# Mutating an antibody Fv against a DUF1653 domain-containing protein

The target is a DUF1653 domain-containing protein from Gammaproteobacteria: MAIKTGFYRHYKGPFYQVLALAHHSETNEELVLYRALYGDFGLWVRPLDMFVSNVEVAGELVPRFSFVSEQAPAELPELPQLPF

The starting Fv, numbered sequentially along each chain: VH: EVQLVESGGGLVQPGGSLRLSCAASGFTLSDYRMNWVRQAPGKGLEWVGEILKKLWGGTTHYAESVKGRFTISRDDSKNSLYLQMNSLKTEDTAVYYCARFPFFPNESSDDDDGMDPWGQGTTVTVSS VL: DIVMTQTPLSLSVTPGQPASISCKSSQSLILDEGDTSLNWVLQKPGQSPQRLIYEASNRDSGVPDRFSGSGSGTDFTLKISRVEAEDVGVYYCMQLMYRTTFGQGTKLEIK

Structure prediction before any mutation:
């Protein structure tokens, strides 16, 4: 399943930027490449199934990551340029 | 062993300039987010600003109290961090620390012996 | 900026008694999967700050087990089960999410 690139918000509040969908070279598992938009702006991967999953919060199912926009949210600091 | 050593502090008049240095050893400085933190006499810790690791092009961020007056830079060949302070005010009087703040789980315990290195500090006094 | 508010600002404790320091943040410090971007540091008299607790509850290497951190979201606590003379100093909470900020500090003294 494809994933929309752009800015997402984790259900606990912090923002992330989805950069690409990749495949694990040995298992063929789909991995979402994303950047934390806090701290040191670390690059991470997560299985697609987990990234797009729901979580239970106070008895309700909510998306783990919700798409926000293709543009950087205004409340974020100046983001570093991607080196690719 | 991981170590940070600040230098360049001193007495300067209001409106003057001063450049602080922070020499790093035991790690490659450009691989980490680096920070300047200050502490005015008898006061708490105040973050001054940061420079992001080389992967992010050395992007800098500053506290509002110093933005436009202070500039953080890095010289990878000397493994050193700098703080250029311009238009100094008496409220900039403080001990200035350089520090590496590991972010995310296991960064400090796995990479650098469970230490979060701070330098010993260098004193800046801004007075007429 | 994320504001970090510590209470109390000063503690005077008889050796052997417990101590507790509260830290509240103006925004949630929870990252994905429950990680928390809050550290506790101690500045002993005449020394540079040193980290005690990372990610709200993990003791740094060499930190005695009488220190414990707890909390999540916006409310955090540092506890010392039995205060010793070497624990004197100023304790700061700090957040690492955005533009790193510190609490005001809590000065711990021995009665």
């Amino acid at each position: 399943m494809a994933i929309k690139t752009g800015f997402y918000r984790h259900y606990k509040g912090p923002f992330y930027q989805v950069l690409a969908l990749a495949h694990h070279s040995e298992t063929n598992e789909e991995l979402v490449l994303y950047r934390a938009l806090y701290g040191d702006f670390g690059l991470w991967v997560r299985p697609l199934d987990m990234f797009v999953s729901n979580v239970e919060v106070a008895g309700e199912l909510v998306p783990r990551f919700s798409f926000v926009s293709e543009q950087a949210p205004a409340e974020l600091p100046e983001l570093p340029q991607l080196p690719f | 062993e991981v170590q940070l050593v600040e230098s360049g502090g001193g007495l300067v008049q209001p409106g003057g300039s001063l450049r602080l240095s922070c020499a790093a050893s035991g790690f490659t400085l450009s691989d980490y987010r680096m920070n300047w933190v200050r502490q005015a006499p008898g006061k708490g810790l105040e973050w001054v600003g940061e420079i992001l690791k080389k992967l992010w092009g050395g992007t800098t961020h500053y506290a509002e109290s110093v933005k436009g007056r202070f500039t953080i830079s890095r010289d990878d060949s000397k493994n050193s961090l700098y703080l250029q302070m311009n238009s100094l005010k008496t409220e900039d009087t403080a001990v200035y620390y350089c520090a590496r703040f590991p972010f995310f789980p296991n960064e400090s315990s796995d990479d650098d012996d469970g230490m979060d290195p701070w330098g010993q500090g260098t004193t800046v006094t801004v007075s007429s | 900026d994320i504001v970090m508010t510590q209470t109390p600002l000063s503690l005077s404790v008889t050796p052997g008694q417990p101590a507790s320091i509260s830290c509240k943040s103006s925004q949630s410090l929870i990252l994905d999967e429950g990680d928390t971007s809050l550290n506790w540091v101690l500045q002993k008299p005449g020394q540079s700050p040193q980290r005690l607790i990372y990610e709200a509850s993990n003791r740094d290497s060499g930190v005695p087990d009488r220190f414990s951190g707890s909390g999540s979201g916006t409310d955090f606590t540092l506890k010392i089960s039995r205060v010793e003379a070497e624990d004197v100093g100023v304790y700061y909470c700090m957040q690492l999410m955005y533009r790193t900020t510190f609490g005001q500090g809590t000065k711990l003294e021995i009665k």

All structures and outcomes here come from computation, and none has been measured.

## Step 1: VH p.Trp56Leu, VL p.Ile30Asp

In the model, VH p.Trp56Leu with VL p.Ile30Asp leaves the binder about as sticky as before. In CDR-H2, the tryptophan spans a patch including target Phe41, Pro80 and Pro83, whereas leucine reaches only target Leu43. In CDR-L1, aspartate lies against target Lys12 as isoleucine did. The contacts don't explain why so much lost packing costs so little. The starting design remains the incumbent.

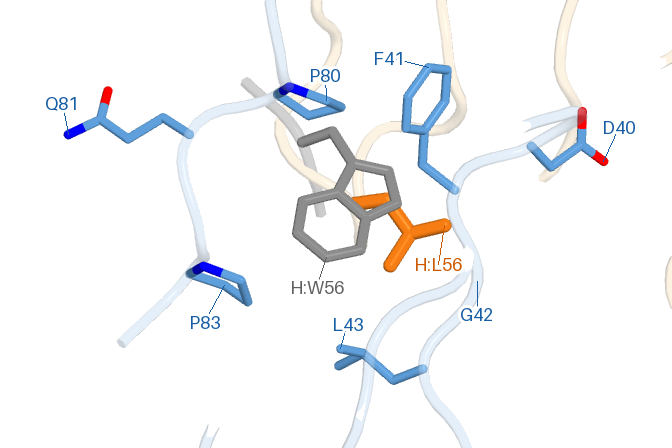
VH p.Trp56Leu near target Phe41, Leu43 and Pro80, with the old side chain gray, the new one orange and target residues blue. Dashes in these pictures mark polar contacts in a single prediction; some don't hold up in repeat predictions, and the text doesn't count them.

## Step 2: VH p.Trp56Glu, VL p.Ile30Thr

What VH p.Trp56Glu and VL p.Ile30Thr do, basically, is reduce predicted binding. The variant has no reliable pose and is dropped. Since leucine is tolerated at VH 56, I suspect the cost lies in burying a carboxylate on a largely nonpolar patch.

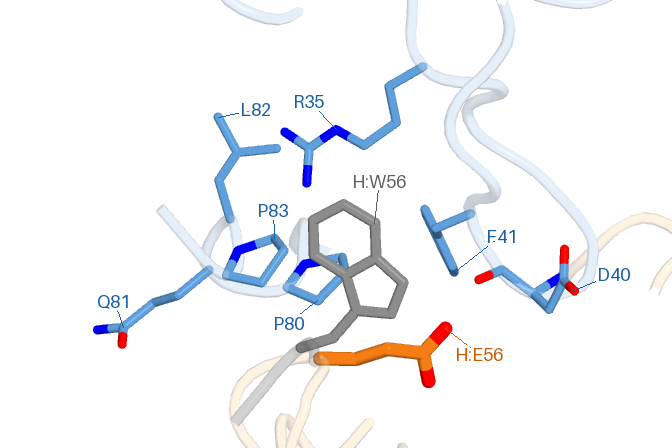
VH p.Trp56Glu near target Arg35, Phe41 and Pro80.

## Step 3: VH p.Leu55Glu, VH p.Phe104Pro

On this prediction, VH p.Leu55Glu with VH p.Phe104Pro would make binding weaker. In the incumbent, which stays, VH Leu55 rests on target Pro83, while VH Phe104 has no stable partner. Glutamate may spoil that hydrophobic contact, or proline may distort CDR-H3, but the pose is too uncertain to tell.

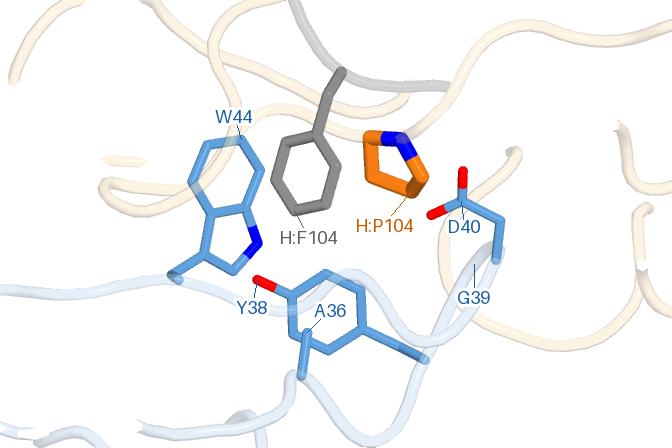
VH p.Phe104Pro laid onto the earlier design's pose, near target Tyr38 and Trp44.

## Step 4: VH p.Arg33Lys, VH p.Phe103Gln

In the variant with VH p.Arg33Lys and VH p.Phe103Gln, the binder's modelled hold is essentially unchanged. Lysine preserves arginine's hydrogen bond from CDR-H1 to the target Gly39 backbone. In CDR-H3, glutamine exchanges the ring's packing along target Tyr38 to Asp40 for a hydrogen bond to that aspartate. It looks like an even trade, and neither mutation is kept.

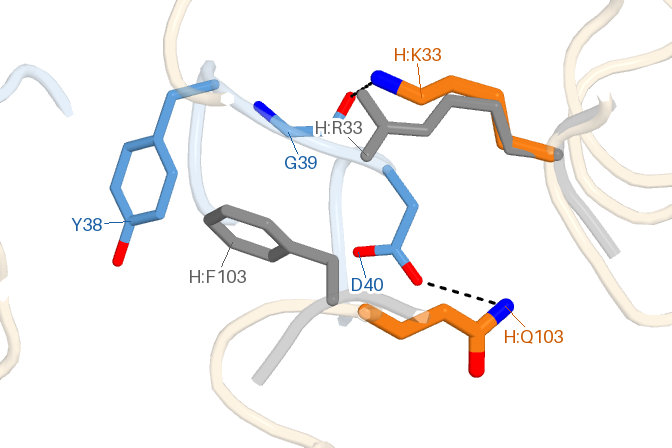
VH p.Phe103Gln and VH p.Arg33Lys beside target Tyr38, Gly39 and Asp40.

## Step 5: VH p.Lys53His, VH p.Phe104Arg, VL p.Tyr98Met

If VH p.Lys53His, VH p.Phe104Arg and VL p.Tyr98Met are introduced, the computed verdict is no real change. Histidine gives up a CDR-H2 salt bridge to target Asp40, while arginine finds new packing on target Trp44. In CDR-L3, methionine touches target Pro77 in place of Tyr38. Gains and losses may cancel, and the incumbent stands.

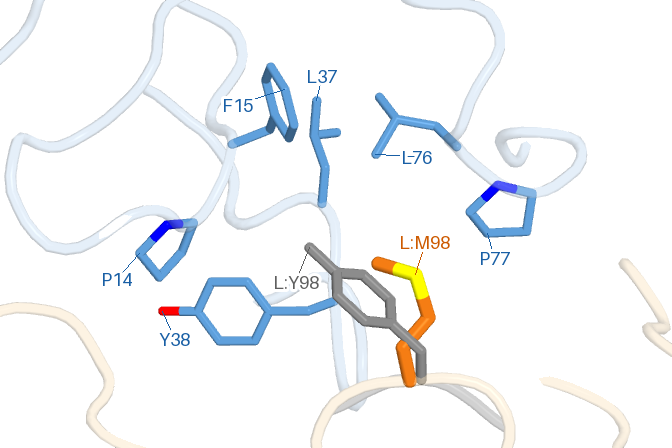
VL p.Tyr98Met near target Tyr38 and Pro77.

## Step 6: VH p.Arg33Gln, VH p.Leu55Lys

VH p.Arg33Gln and VH p.Leu55Lys are predicted to render the binder less sticky. No trustworthy pose emerges, and both are discarded. Either charge at VH 55 has now accompanied a decline, suggesting that target Pro83 prefers a nonpolar neighbour, although glutamine might also lose arginine's bond to target Gly39.

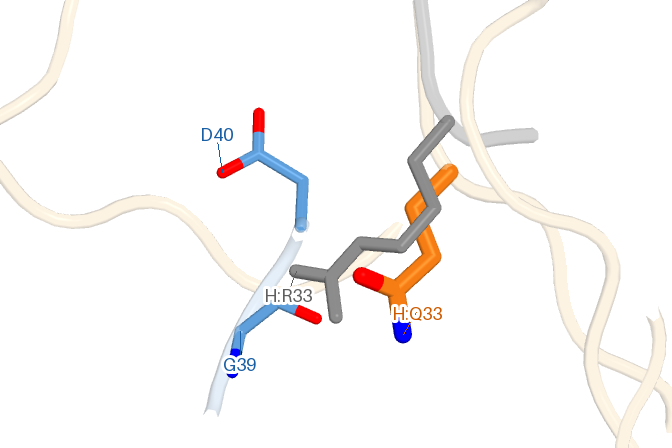
VH p.Arg33Gln beside target Gly39 and Asp40.

## Step 7: VH p.Leu52Pro, VH p.Phe104Asp

What VH p.Leu52Pro and VH p.Phe104Asp do is lower the expected binding. The incumbent's VH Leu52 sits against target Phe41 and Pro80. Proline could bend CDR-H2 away from them, and the new aspartate could repel target Asp40, but without a dependable pose both are guesses. Neither mutation carries forward.

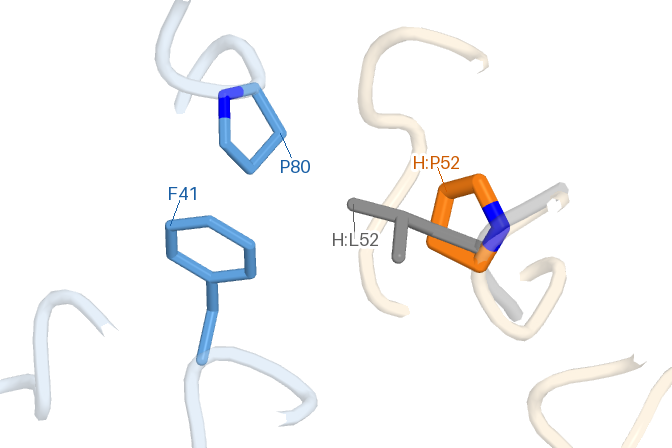
VH p.Leu52Pro superimposed on the earlier design's pose, beside target Phe41 and Pro80.

## Step 8: VH p.Leu52Phe, VH p.Trp56Leu, VH p.Phe104Arg

On this prediction, VH p.Leu52Phe, VH p.Trp56Leu and VH p.Phe104Arg would make binding stronger, giving a new incumbent. Phenylalanine retains target Phe41 and Pro80 and extends to Asp40. VH Leu56 covers less than tryptophan, but touches target Pro80 and forms a main-chain hydrogen bond with target Gln81. VH Arg104 hydrogen-bonds to target Tyr38, and the salt bridge to target Asp40 passes from VH Lys53 to VH Arg33.

The leucine and arginine mutations each appeared earlier in neutral combinations, so the ring or the combination may matter, but nothing isolates the cause.

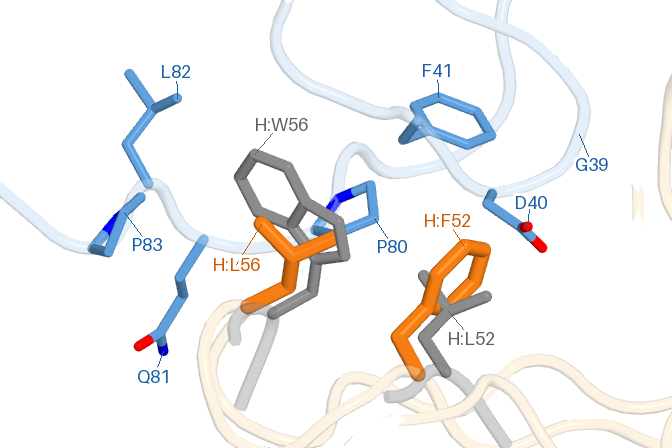
VH p.Trp56Leu and VH p.Leu52Phe near target Asp40, Phe41, Pro80 and Gln81.

## Step 9: VH p.Arg33Gly, VH p.Gly57Ser, VL p.Glu33Trp

With VH p.Arg33Gly, VH p.Gly57Ser and VL p.Glu33Trp, the binder's predicted hold is far weaker. The variant cannot be placed reliably and is dropped. It lacks the charges for both the VH Arg33 bridge to target Asp40 and the VL Glu33 bridge to target Arg64, a plausible cause. VH Gly57 only grazes target Gln81, but its flexibility may matter to CDR-H2.

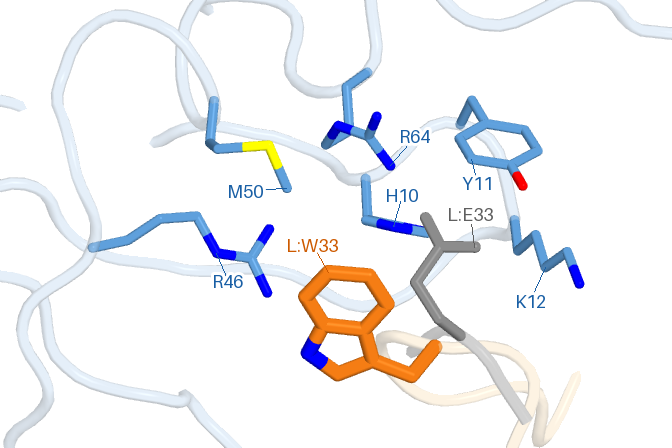
VL p.Glu33Trp near target His10, Arg46 and Arg64.

## Step 10: VH p.Arg33Lys, VL p.Leu31Tyr

Introduce VH p.Arg33Lys and VL p.Leu31Tyr, and the computed verdict is improvement. Lysine retains arginine's bonds to target Gly39 and Asp40. Tyrosine replaces leucine against target Tyr38, and nearby VL Glu33 gains hydrogen bonds to target His10 and Lys12. Aromatic packing may seat CDR-L1 better, though the mutations share the credit. Both join the incumbent.

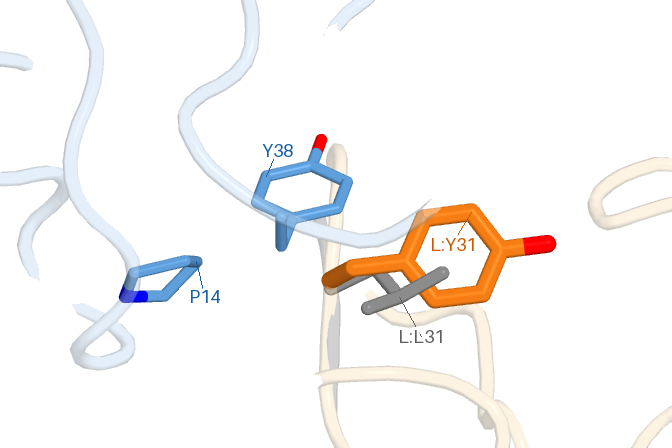
VL p.Leu31Tyr beside target Pro14 and Tyr38.

## Step 11: VH p.Phe52Trp, VH p.Leu56Ile

As modelled, VH p.Phe52Trp and VH p.Leu56Ile render the binder less sticky. Tryptophan gains target Leu79 but leaves Asp40, while isoleucine keeps the backbone bond to target Gln81 and shifts from Pro83 to Pro80. VH Lys33 loses both target Gly39 and Asp40, so the larger ring or the β-branch may displace its neighbours. The incumbent stays.

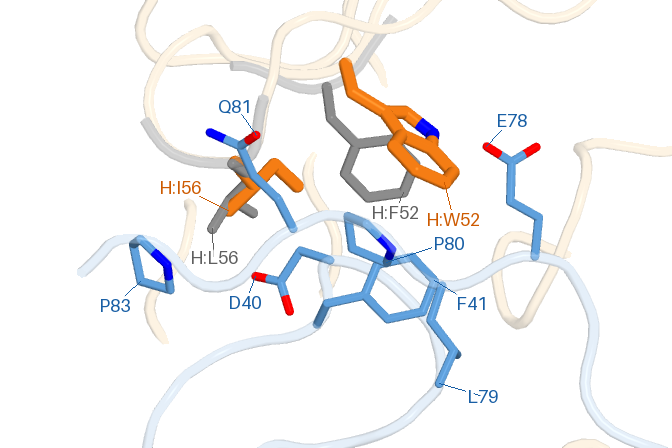
VH p.Phe52Trp and VH p.Leu56Ile near target Phe41, Leu79 and Pro80.

## Step 12: VH p.Gly57Leu, VL p.Glu33Asn

What VH p.Gly57Leu and VL p.Glu33Asn do is sharply reduce predicted binding. There is no credible pose, and neither is kept. The incumbent's VL Glu33 bridges target Arg46 and Arg64, which neutral asparagine cannot do. Lost charge is my preferred explanation, but as in step 9, VH Gly57 changes too.

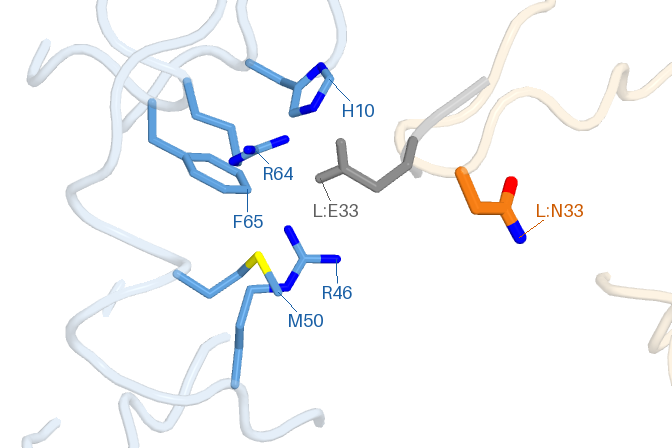
VL p.Glu33Asn near target His10, Arg46 and Arg64.

## Step 13: VL p.Ile30Asp, VL p.Arg99Gly

By this calculation, VL p.Ile30Asp with VL p.Arg99Gly would strengthen binding, and both are retained. Aspartate only brushes target Lys12, where isoleucine packed, and neither residue at VL 99 steadily engages the target. VH Phe103 gains packing and a backbone hydrogen bond with target Asp40, while VL Tyr98 loses its bond to target Leu37. The contacts explain little, though a more negative VL may suit the basic surface opposite.

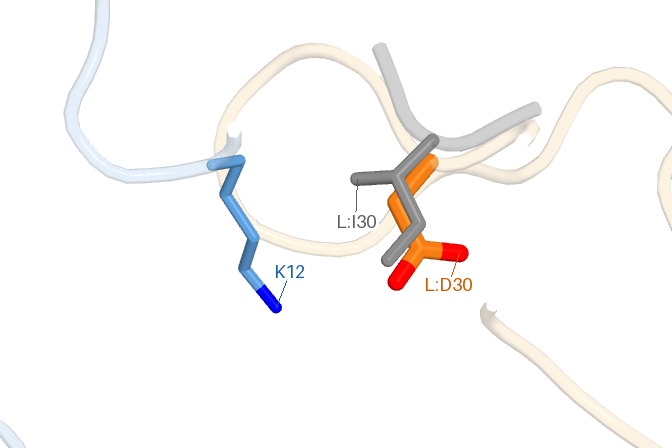
VL p.Ile30Asp beside target Lys12.

## Step 14: VL p.Asp32Asn, VL p.Gly34Asp, VL p.Met97Leu

In the variant with VL p.Asp32Asn, VL p.Gly34Asp and VL p.Met97Leu, the modelled hold is stronger. Asparagine surrenders a salt bridge to target Arg46 for glancing contacts with target His10, Lys12 and Tyr16. VL 34 still has no steady partner. Leucine keeps methionine's packing on target Tyr38 and main-chain bond to Gly39, but loses target Pro14. All three carry forward, though these contacts don't account for the gain.

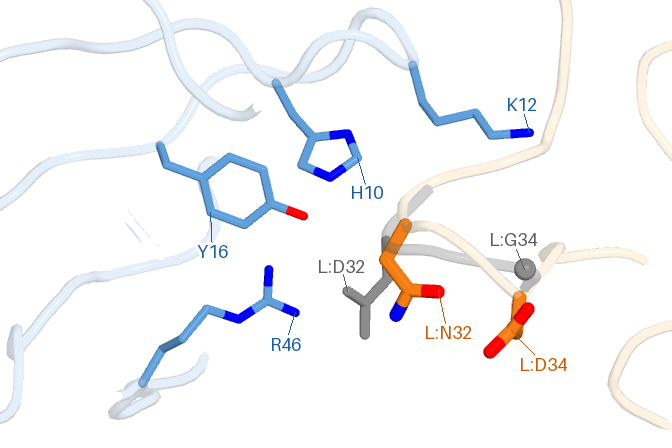
VL p.Asp32Asn and VL p.Gly34Asp near target His10, Lys12, Tyr16 and Arg46.

## Step 15: VH p.Phe52Tyr, VL p.Glu33Asp

If VH p.Phe52Tyr and VL p.Glu33Asp are introduced, the predicted verdict is improvement. Tyrosine preserves the ring's packing and adds a hydrogen bond to the target Gly39 backbone. The shorter acid still reaches target His10, Arg46 and Arg64, and picks up a backbone hydrogen bond with target Lys12. These gains apparently outweigh the lost salt bridge between VH Lys33 and target Asp40, and both mutations stay.

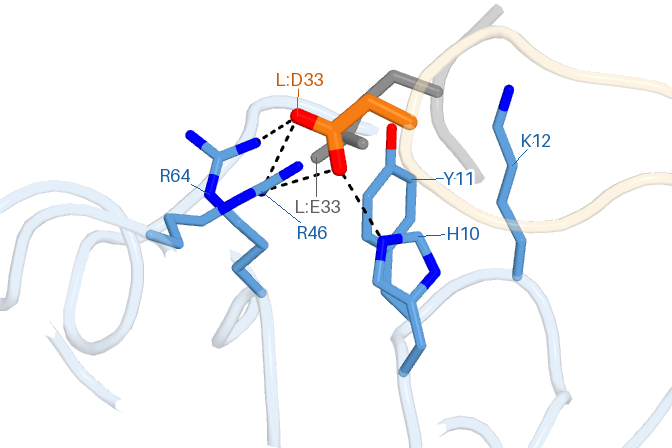
VL p.Glu33Asp near target His10, Lys12, Arg46 and Arg64.

## The resulting Fv

The step 15 design is the best overall, with a confidently modelled interface and far better predicted binding than the start: VH: EVQLVESGGGLVQPGGSLRLSCAASGFTLSDYKMNWVRQAPGKGLEWVGEIYKKLLGGTTHYAESVKGRFTISRDDSKNSLYLQMNSLKTEDTAVYYCARFPFRPNESSDDDDGMDPWGQGTTVTVSS VL: DIVMTQTPLSLSVTPGQPASISCKSSQSLDYNDDDTSLNWVLQKPGQSPQRLIYEASNRDSGVPDRFSGSGSGTDFTLKISRVEAEDVGVYYCMQLLYGTTFGQGTKLEIK

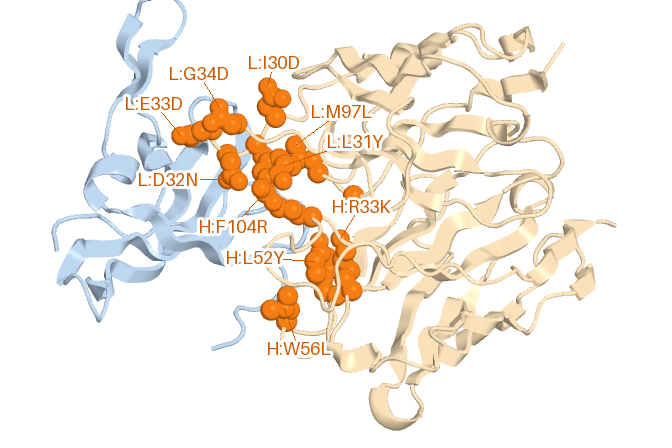
The whole final complex, with the target pale blue, the binder pale orange and side chains that differ from the start as orange spheres.

## What this target wants

Because mutations always came in groups, each positional preference is an inference. The predictions favor an acid at VL 33, facing target Arg46 and Arg64, beside VL Asn32, which ends up hydrogen-bonded to target Tyr16. Around target Tyr38 they favor aromatic or aliphatic side chains, supplied by VL Tyr31, VL Leu97, VL Tyr98 and VH Phe103, with VH Arg104 lying on nearby target Trp44.

Against target Phe41 and Pro80, they favor a single ring at VH 52, particularly tyrosine, supported by VH Thr59 and framework VH His61. Leucines at VH 55 and 56 suit target Pro83. Arginine or lysine is acceptable at VH 33, although its salt bridge appears dispensable.

The predictions argue against charge at VH 55, glutamate or isoleucine at VH 56, proline or tryptophan at VH 52, glutamine or glycine at VH 33, and proline or aspartate at VH 104. Above all, they disfavor losing the VL 33 acid together with VH Gly57.